Scientist: This site on a Trm112 family protein from a Planctomycetota bacterium mixes greasy side chains with charged ones and exposed loop backbone. How does a nanobody cover the first without stranding the polar groups?

The target is: MVEPGDRNPPGGVPELVCPKTHLPLEPVSGELLERLRGLQERGELTTIEGRALDSPLSGAWVRIDGALLYPVIDGIARMVIEDAIALEGEGPAAGE

The starting nanobody is: QVQLQESGGGLVQAGSSLRLACAATGSNFSLYNIGWYRQAPGKQRGMVAIISSSGRTSYADSVKGRFTISRDNAKNTVYLQMNSLKPEDTATYYCHARNVYAIGSSGDSPSYWGQGTQVTVSS

A model of the two together, with the target as the first chain:
Amino acid sequence: MVEPGDRNPPGGVPELVCPKTHLPLEPVSGELLERLRGLQERGELTTIEGRALDSPLSGAWVRIDGALLYPVIDGIARMVIEDAIALEGEGPAAGE
Amino acid sequence: QVQLQESGGGLVQAGSSLRLACAATGSNFSLYNIGWYRQAPGKQRGMVAIISSSGRTSYADSVKGRFTISRDNAKNTVYLQMNSLKPEDTATYYCHARNVYAIGSSGDSPSYWGQGTQVTVSS
């Protein structure tokens, strides 16, 4: 039994949840992963605590509200809040 | 980017049903994760239900079994069917959309809110 971050389960994606909020997570698509890797290469992808990841992303899990990502490094999902990456860009709606 | 318009709110008696709709204009609606949030006077805005671009759903505990979120990508609309309404459901209900595929250069993805629709449930 292997798999970090889980993969291809029959009938759907494994059910990971945010350790803080218990909201469901979904795996990041290849297109989004490539964009995240580009940000990482430019030093623009940091964890909630402001730390850069120490190895290239091999995947990520996004929370269903789209606000947090949990990275997968070397095939292993880092499911701790300190390693999460915030995607919160307040669009114009909240402050409009 | 998208613009969101909620509708379907109103004043109803406890036990009644309402169906809220969040209509979106703009591109790429099918890529957005869409949620309903609510805020009563004096309270913080809280999540009610979310539906992802892939159709996966999540609900606040206080509404599970009574509310159902669904989406119709052909009509660019997300619905919240609210059954067995209680006075505690009284709030302004807001639609929220976020496209995680539109990550900007600072690592943020933009999100958008509607202007809200009032739901009032009398006892």

Colleague: Every structure and binding change here is computed by a structure prediction model, not measured. Numbering runs sequentially along each chain, without an antibody scheme.

Scientist: The starting design is the current lead, and its CDR3 Ser106 just grazes target Glu44. Characterise the binding outcome of Ser106 to Asn.

Colleague: Predicted binding is essentially unchanged. Asn106 finds no steady partner, so one marginal polar residue probably just stands in for another.

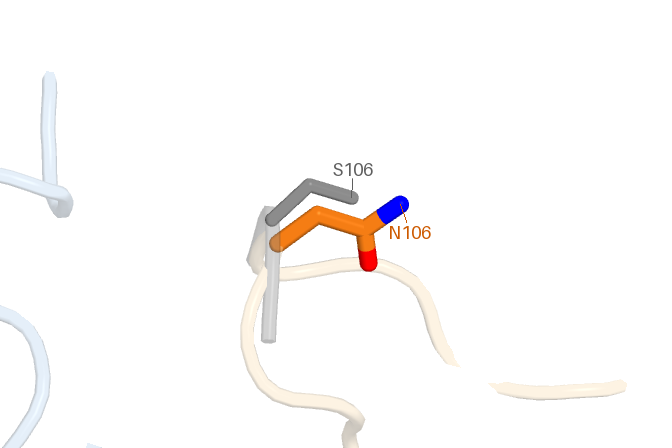
Ser106 to Asn, with the old side chain gray and the new orange; target residues, blue in close-ups, are too distant to appear. In every panel, a dashed line is a polar contact in that particular model; the text counts only contacts that most of the models share.

Scientist: Binder Gly107 brushes target Leu39, Ala86 and Leu87. I suggest Ser106 to Tyr with Gly107 to Phe would impair recognition. True?

Colleague: True, predicted recognition is impaired. Tyr106 meets target Leu39, Leu45 and Leu87, and Phe107 meets Leu32 and Arg35. But the binder shifts and loses CDR2 contacts with target Glu26 and Ile64, perhaps to accommodate the rings.

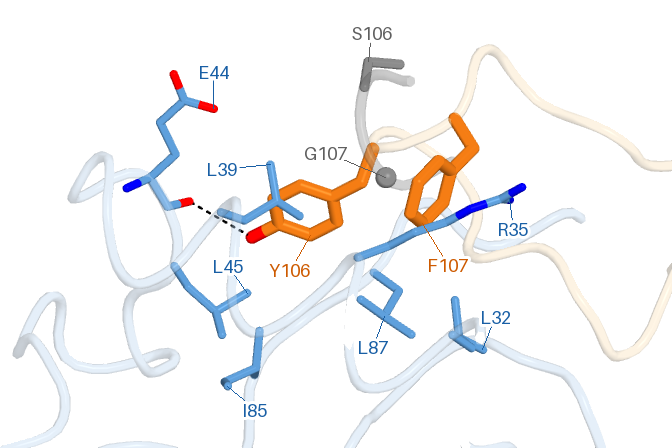
Ser106 to Tyr and Gly107 to Phe near target Leu32, Arg35, Leu39 and Leu87, with the old binder overlaid on the new pose.

Scientist: Binder Ser52 hydrogen-bonds to target Glu26 and touches Ile64, while binder Ile103 rests on Leu32 and Leu36. Tighter or looser after Ser52 to Asn with Ile103 to Ala?

Colleague: Looser, as modelled. Asn52 keeps both contacts, but binder Ser54 loses its bond to Glu26, and Ala103 hardly reaches the target helix. Either loss could matter.

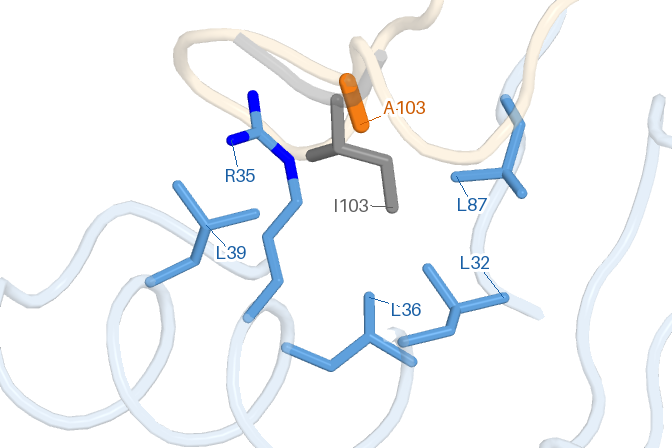
Ile103 to Ala beside target Leu32, Arg35, Leu36 and Leu39.

Scientist: Binder Asn33, in CDR1, hydrogen-bonds to the target's Ile64 backbone. True or false: with Asn33 to Phe and Ser52 to Leu, it binds less well than the current lead.

Colleague: True, it is predicted to bind less well. Phe33 covers target Val62 and Ile64 through Gly66, and Leu52 touches Glu26 and Ile64. Neither side chain can hydrogen-bond, and the added packing apparently fails to compensate.

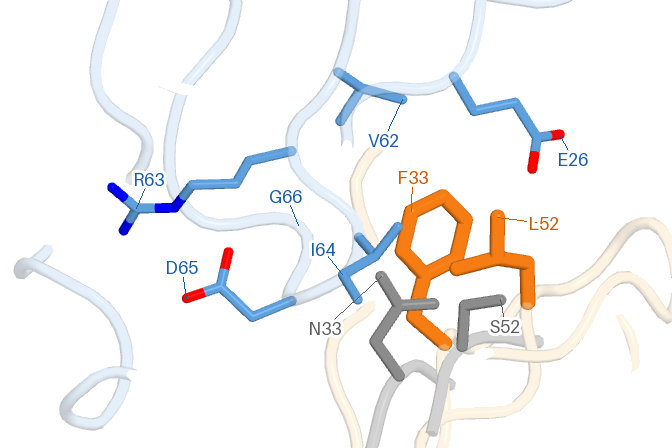
Asn33 to Phe and Ser52 to Leu around target Glu26, Val62 and Ile64.

Scientist: Binder Tyr101 lies against target Leu32, its backbone bonded to Arg35. Does Tyr101 to Arg with Ile103 to Glu cost us anything?

Colleague: Yes, a great deal of predicted binding, and no reliable pose emerges. Placing charges against the helix's leucines is plausibly costly, though neither replacement is tested alone.

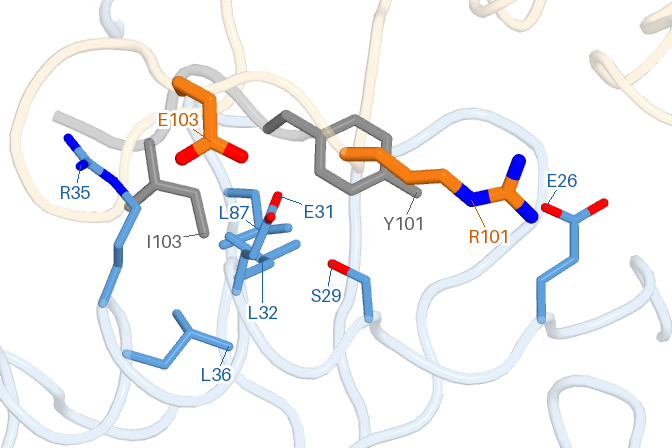
Tyr101 to Arg and Ile103 to Glu, with target Leu32, Arg35 and Leu36.

Scientist: Binder Ile50 sits on target Ile64 and Asp65, and binder Ser105 skims Leu39, Arg42 and Glu44. True or false: Ile50 to Lys with Ser105 to Tyr would boost affinity.

Colleague: False; expected affinity falls sharply, and the placement becomes uncertain. Burying lysine's charge against Ile64 could be the trouble, even with Asp65 nearby, but this trial cannot separate the two.

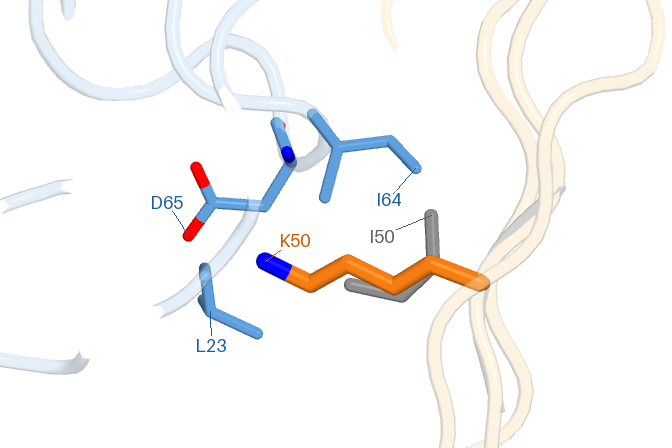
Ile50 to Lys, overlaid on the earlier pose beside target Leu23, Ile64 and Asp65.

Scientist: Binder Ser109 bonds to the target's Leu87 backbone through both its backbone and its hydroxyl. Characterise Asn33 to Asp with Ser109 to Tyr.

Colleague: Severely impaired binding is predicted, with no trustworthy pose. Aspartate cannot donate a hydrogen bond as asparagine can and would sit near acidic target Asp65, while tyrosine may crowd Leu87. Both are suspects.

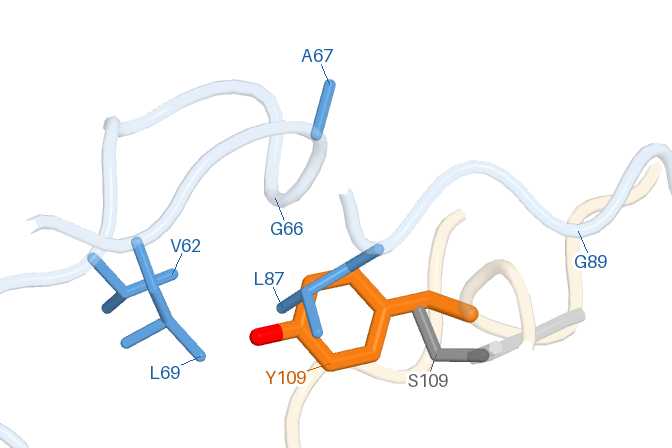
Ser109 to Tyr, overlaid on the earlier pose near target Gly66, Ala67 and Leu87.

Scientist: Take the lightly touching binder Ser105 and Gly107 together. Would Ser105 to Tyr with Gly107 to Ile impair recognition?

Colleague: No, modelled recognition stays steady. Tyr105 packs and hydrogen-bonds with target Arg35, while Ile107 has no lasting contact. Losing binder Ser109's backbone pairing and Ile103's contact with Leu32 may offset that gain. Tolerance of Tyr105 here casts more suspicion on Lys50 earlier.

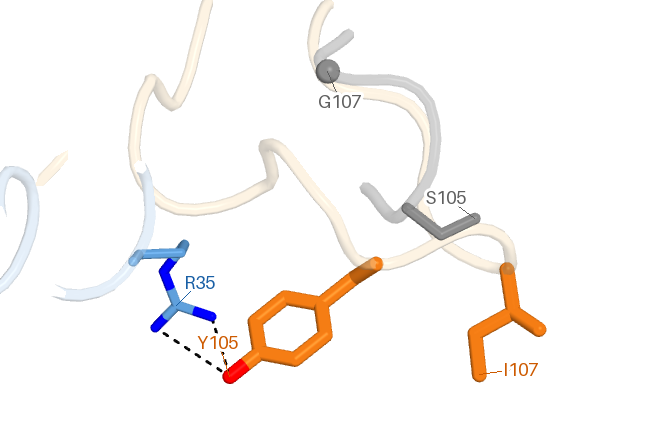
Ser105 to Tyr and Gly107 to Ile with target Arg35, the old binder overlaid on the new pose.

Scientist: Binder Ser58 contacts target Pro24 and Ile64, and binder Asp108 grazes Leu87 and Glu88. Tighter or looser after Ser58 to Thr with Asp108 to Val?

Colleague: Tighter, by prediction, so this becomes the current lead. Thr58 keeps the same partners, Val108 stays peripheral, and binder Ile103 leaves Leu32 and Leu36, so the contacts explain little. An extra methyl beside Ile64, or one less negative charge near Glu88, might help.

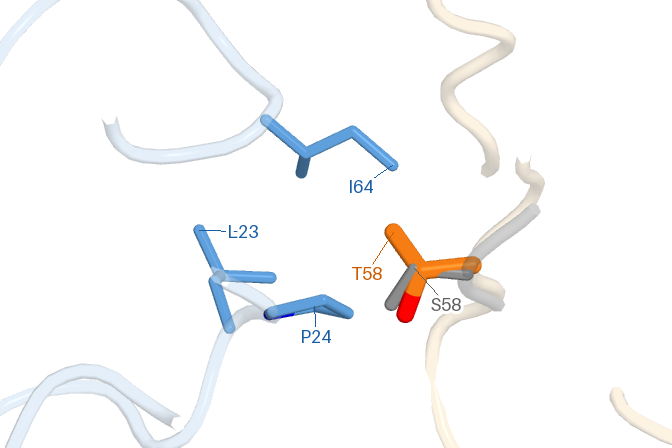
Ser58 to Thr beside target Leu23, Pro24 and Ile64.

Scientist: Binder Asn33 still bonds to target Ile64, and Ser106 grazes Glu44. True or false: Asn33 to Ser with Ser106 to Gly binds less well than the current lead.

Colleague: False; it is computed to bind better, and both replacements carry forward. Ser33 preserves the bond to Ile64 with a smaller side chain, and Gly106's backbone now bonds to Glu44. Glycine's flexibility may allow that approach, though the credit cannot be divided.

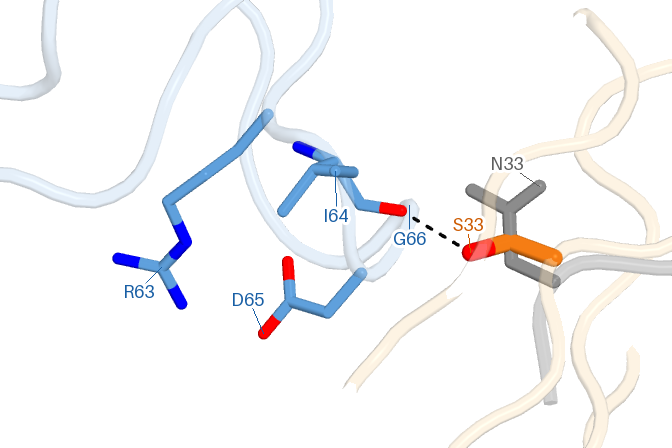
Asn33 to Ser beside target Arg63 through Gly66.

Scientist: Does Ser109 to Ala cost us anything, given that the binder's hydroxyl there bonds to target Leu87?

Colleague: No, it gains predicted binding and becomes the current lead. The backbone pairing with Leu87 survives, while binder Arg98 loses contacts with target Gly66 and Glu88. Those changes don't explain the gain; perhaps the hydroxyl's bond never repaid the cost of shedding water.

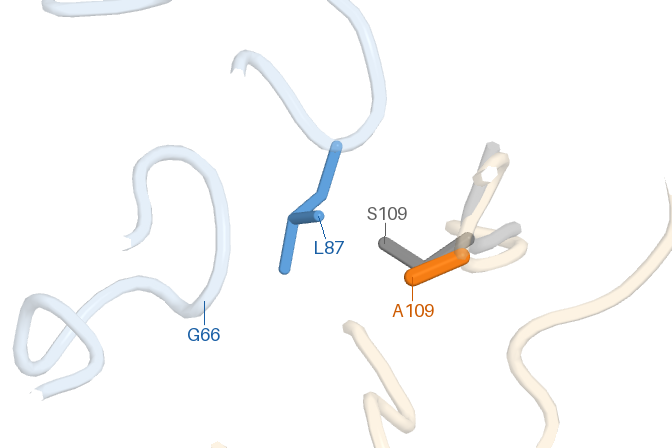
Ser109 to Ala beside target Gly66 and Leu87.

Scientist: Binder Tyr101 still contacts target Leu32 and Arg35. True or false: Tyr101 to Ser would boost affinity.

Colleague: False; predicted affinity stays level, so the current lead stands. Ser101 scarcely touches either, but binder Ile103's backbone picks up Arg35 and Val100 reaches target Val62. Neighbours seem able to cover for the ring.

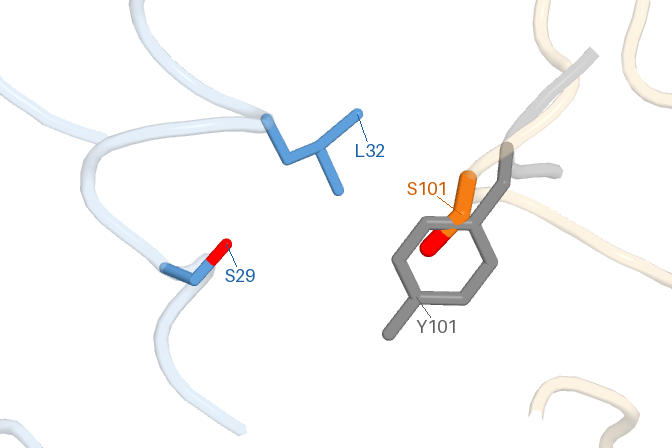
Tyr101 to Ser near target Ser29 and Leu32.

Scientist: Binder Ser33 bonds to the target's Ile64 backbone, and binder Ser54 to Glu26. Characterise Ser33 to Pro with Ser54 to Glu.

Colleague: Predicted binding is greatly impaired. Pro33 rests on target Ile64 through Gly66 and Glu54 on Glu26, but both hydrogen bonds vanish, as does binder Gly106's to Glu44. Proline has no donor, and facing glutamates probably repel.

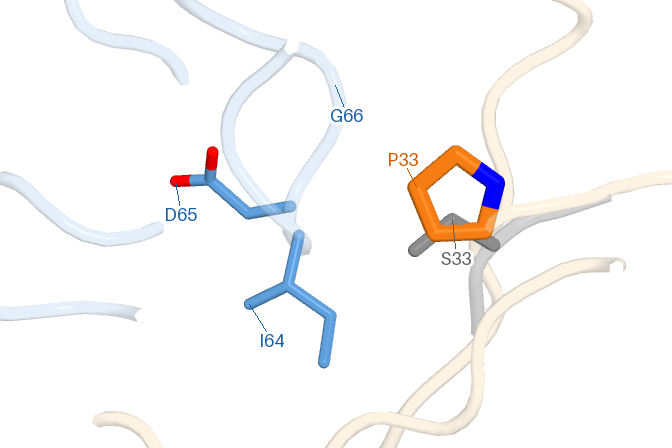
Ser33 to Pro against target Ile64, Asp65 and Gly66.

Scientist: Binder Thr57 only brushes target Ile64. Suppose Ser54 to Arg, at Glu26, with Thr57 to Gly impairs recognition. True?

Colleague: Not true; modelled recognition holds steady. Arg54 forms a salt bridge with target Glu26 and bonds to Pro27's backbone, while Gly57 stays marginal and the pose shifts. The new bonds may merely substitute for serine's.

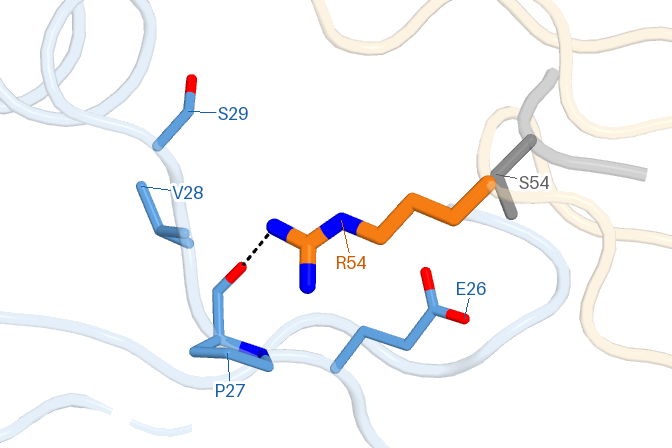
Ser54 to Arg beside target Glu26 through Ser29.

Scientist: Tighter or looser after Ile50 to Leu with Ser54 to Tyr, where the binder meets target Ile64, Asp65 and Glu26?

Colleague: The prediction is looser. Leu50 keeps its partners and adds target Leu23, but Tyr54 leans on Glu26 without bonding. Leaving that carboxylate less satisfied is a plausible cause, though leucine's shape could contribute.

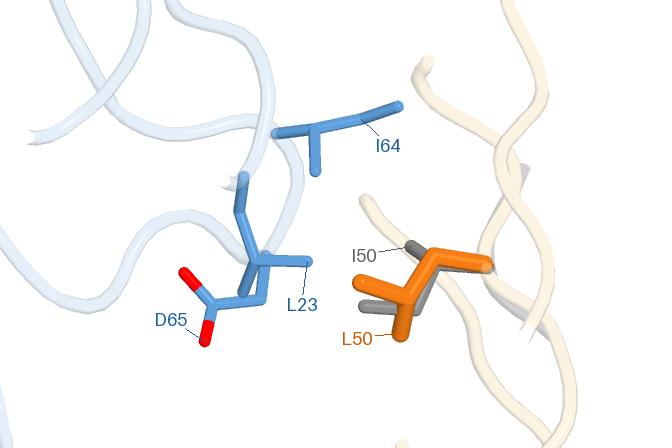
Ile50 to Leu near target Leu23, Ile64 and Asp65, with the old binder overlaid on the new pose.

Scientist: Binder Ser33 holds target Ile64, and Gly107 lightly touches Leu39, Leu87 and their neighbours. True or false: Ser33 to Tyr with Gly107 to Ser binds less well than the current lead.

Colleague: True, binding is expected to weaken. Ser107 bonds to the target's Thr46 backbone, and Tyr33 spreads over Val62 and Ile64 through Gly66 but loses the hydrogen bond. Binder Ser52 and Arg56 also lose packing, suggesting the ring disturbs CDR2.

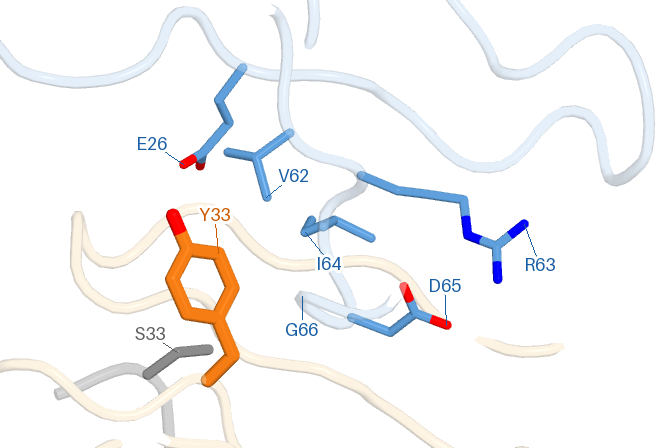
Ser33 to Tyr among target Glu26 and Val62 through Gly66.

Scientist: Binder Gly106 bonds to target Glu44, while Ser111 has no steady partner. Does Gly106 to Asp with Ser111 to Phe cost us anything?

Colleague: Yes, predicted binding drops. Asp106 loses the bond, possibly repelled by Glu44, and Phe111 only skims target Glu88, offering little in return.

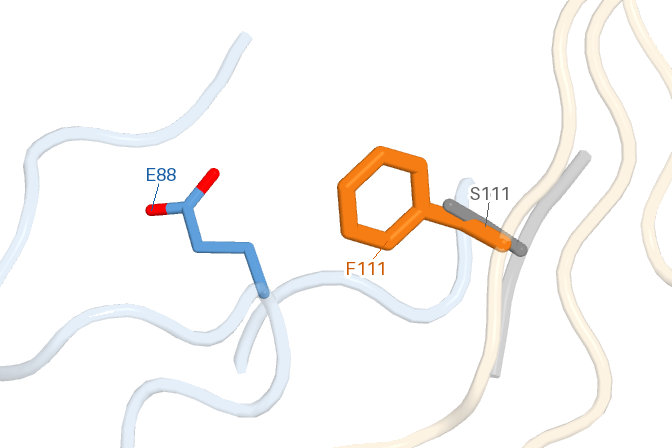
Ser111 to Phe near target Glu88.

Scientist: Binder Arg56 lies across target Pro24, Glu26 and Ile64 and bonds to Leu25's backbone. True or false: Arg56 to Met would boost affinity.

Colleague: False; computed affinity stays about level. Met56 keeps that packing without the hydrogen bond, suggesting that the long nonpolar stem matters more than the charge.

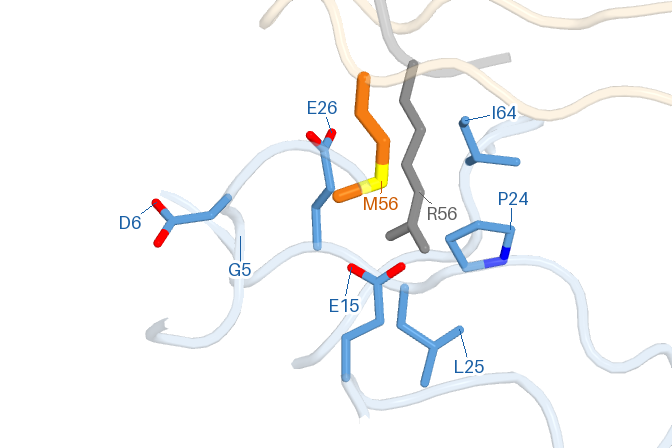
Arg56 to Met beside target Pro24, Leu25, Glu26 and Ile64.

Scientist: Which design comes out best overall?

Colleague: The one carrying Asn33 to Ser, Ser58 to Thr, Ser106 to Gly, Asp108 to Val and Ser109 to Ala. It is predicted to bind far better than the start, with a confidently modelled interface.

Its sequence is: QVQLQESGGGLVQAGSSLRLACAATGSNFSLYSIGWYRQAPGKQRGMVAIISSSGRTTYADSVKGRFTISRDNAKNTVYLQMNSLKPEDTATYYCHARNVYAIGSGGVAPSYWGQGTQVTVSS

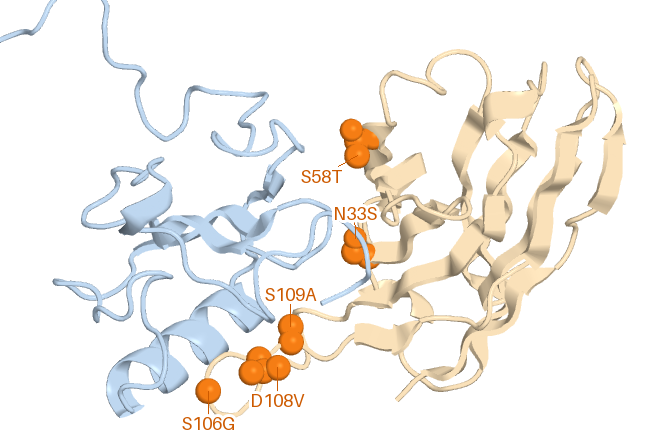
The final complex, target pale blue and binder pale orange, with side chains that differ from the start as orange spheres.

Scientist: So what does this target want from a binder?

Colleague: Around target Ile64, the predictions favor a small hydrogen-bond donor at binder position 33, nonpolar Ile50, Thr58, and a long side chain at 56. Target Glu26 suits polar partners such as binder Ser52 and Ser54.

In CDR3, binder Arg98 bonds to the target's Asp65 backbone and Glu88. Binder Val100, Tyr101 and Ile103 cover the helix around Leu32, Arg35 and Leu39, though the tyrosine ring appears dispensable. Small Gly106 and Ala109 use their backbones to hold target Glu44 and Leu87, with uncharged Val108 alongside.

With the caution that most replacements came in pairs, the predictions argue against charges on the greasy patches, acids facing the target's acids, and rings that gain packing by displacing hydrogen bonds.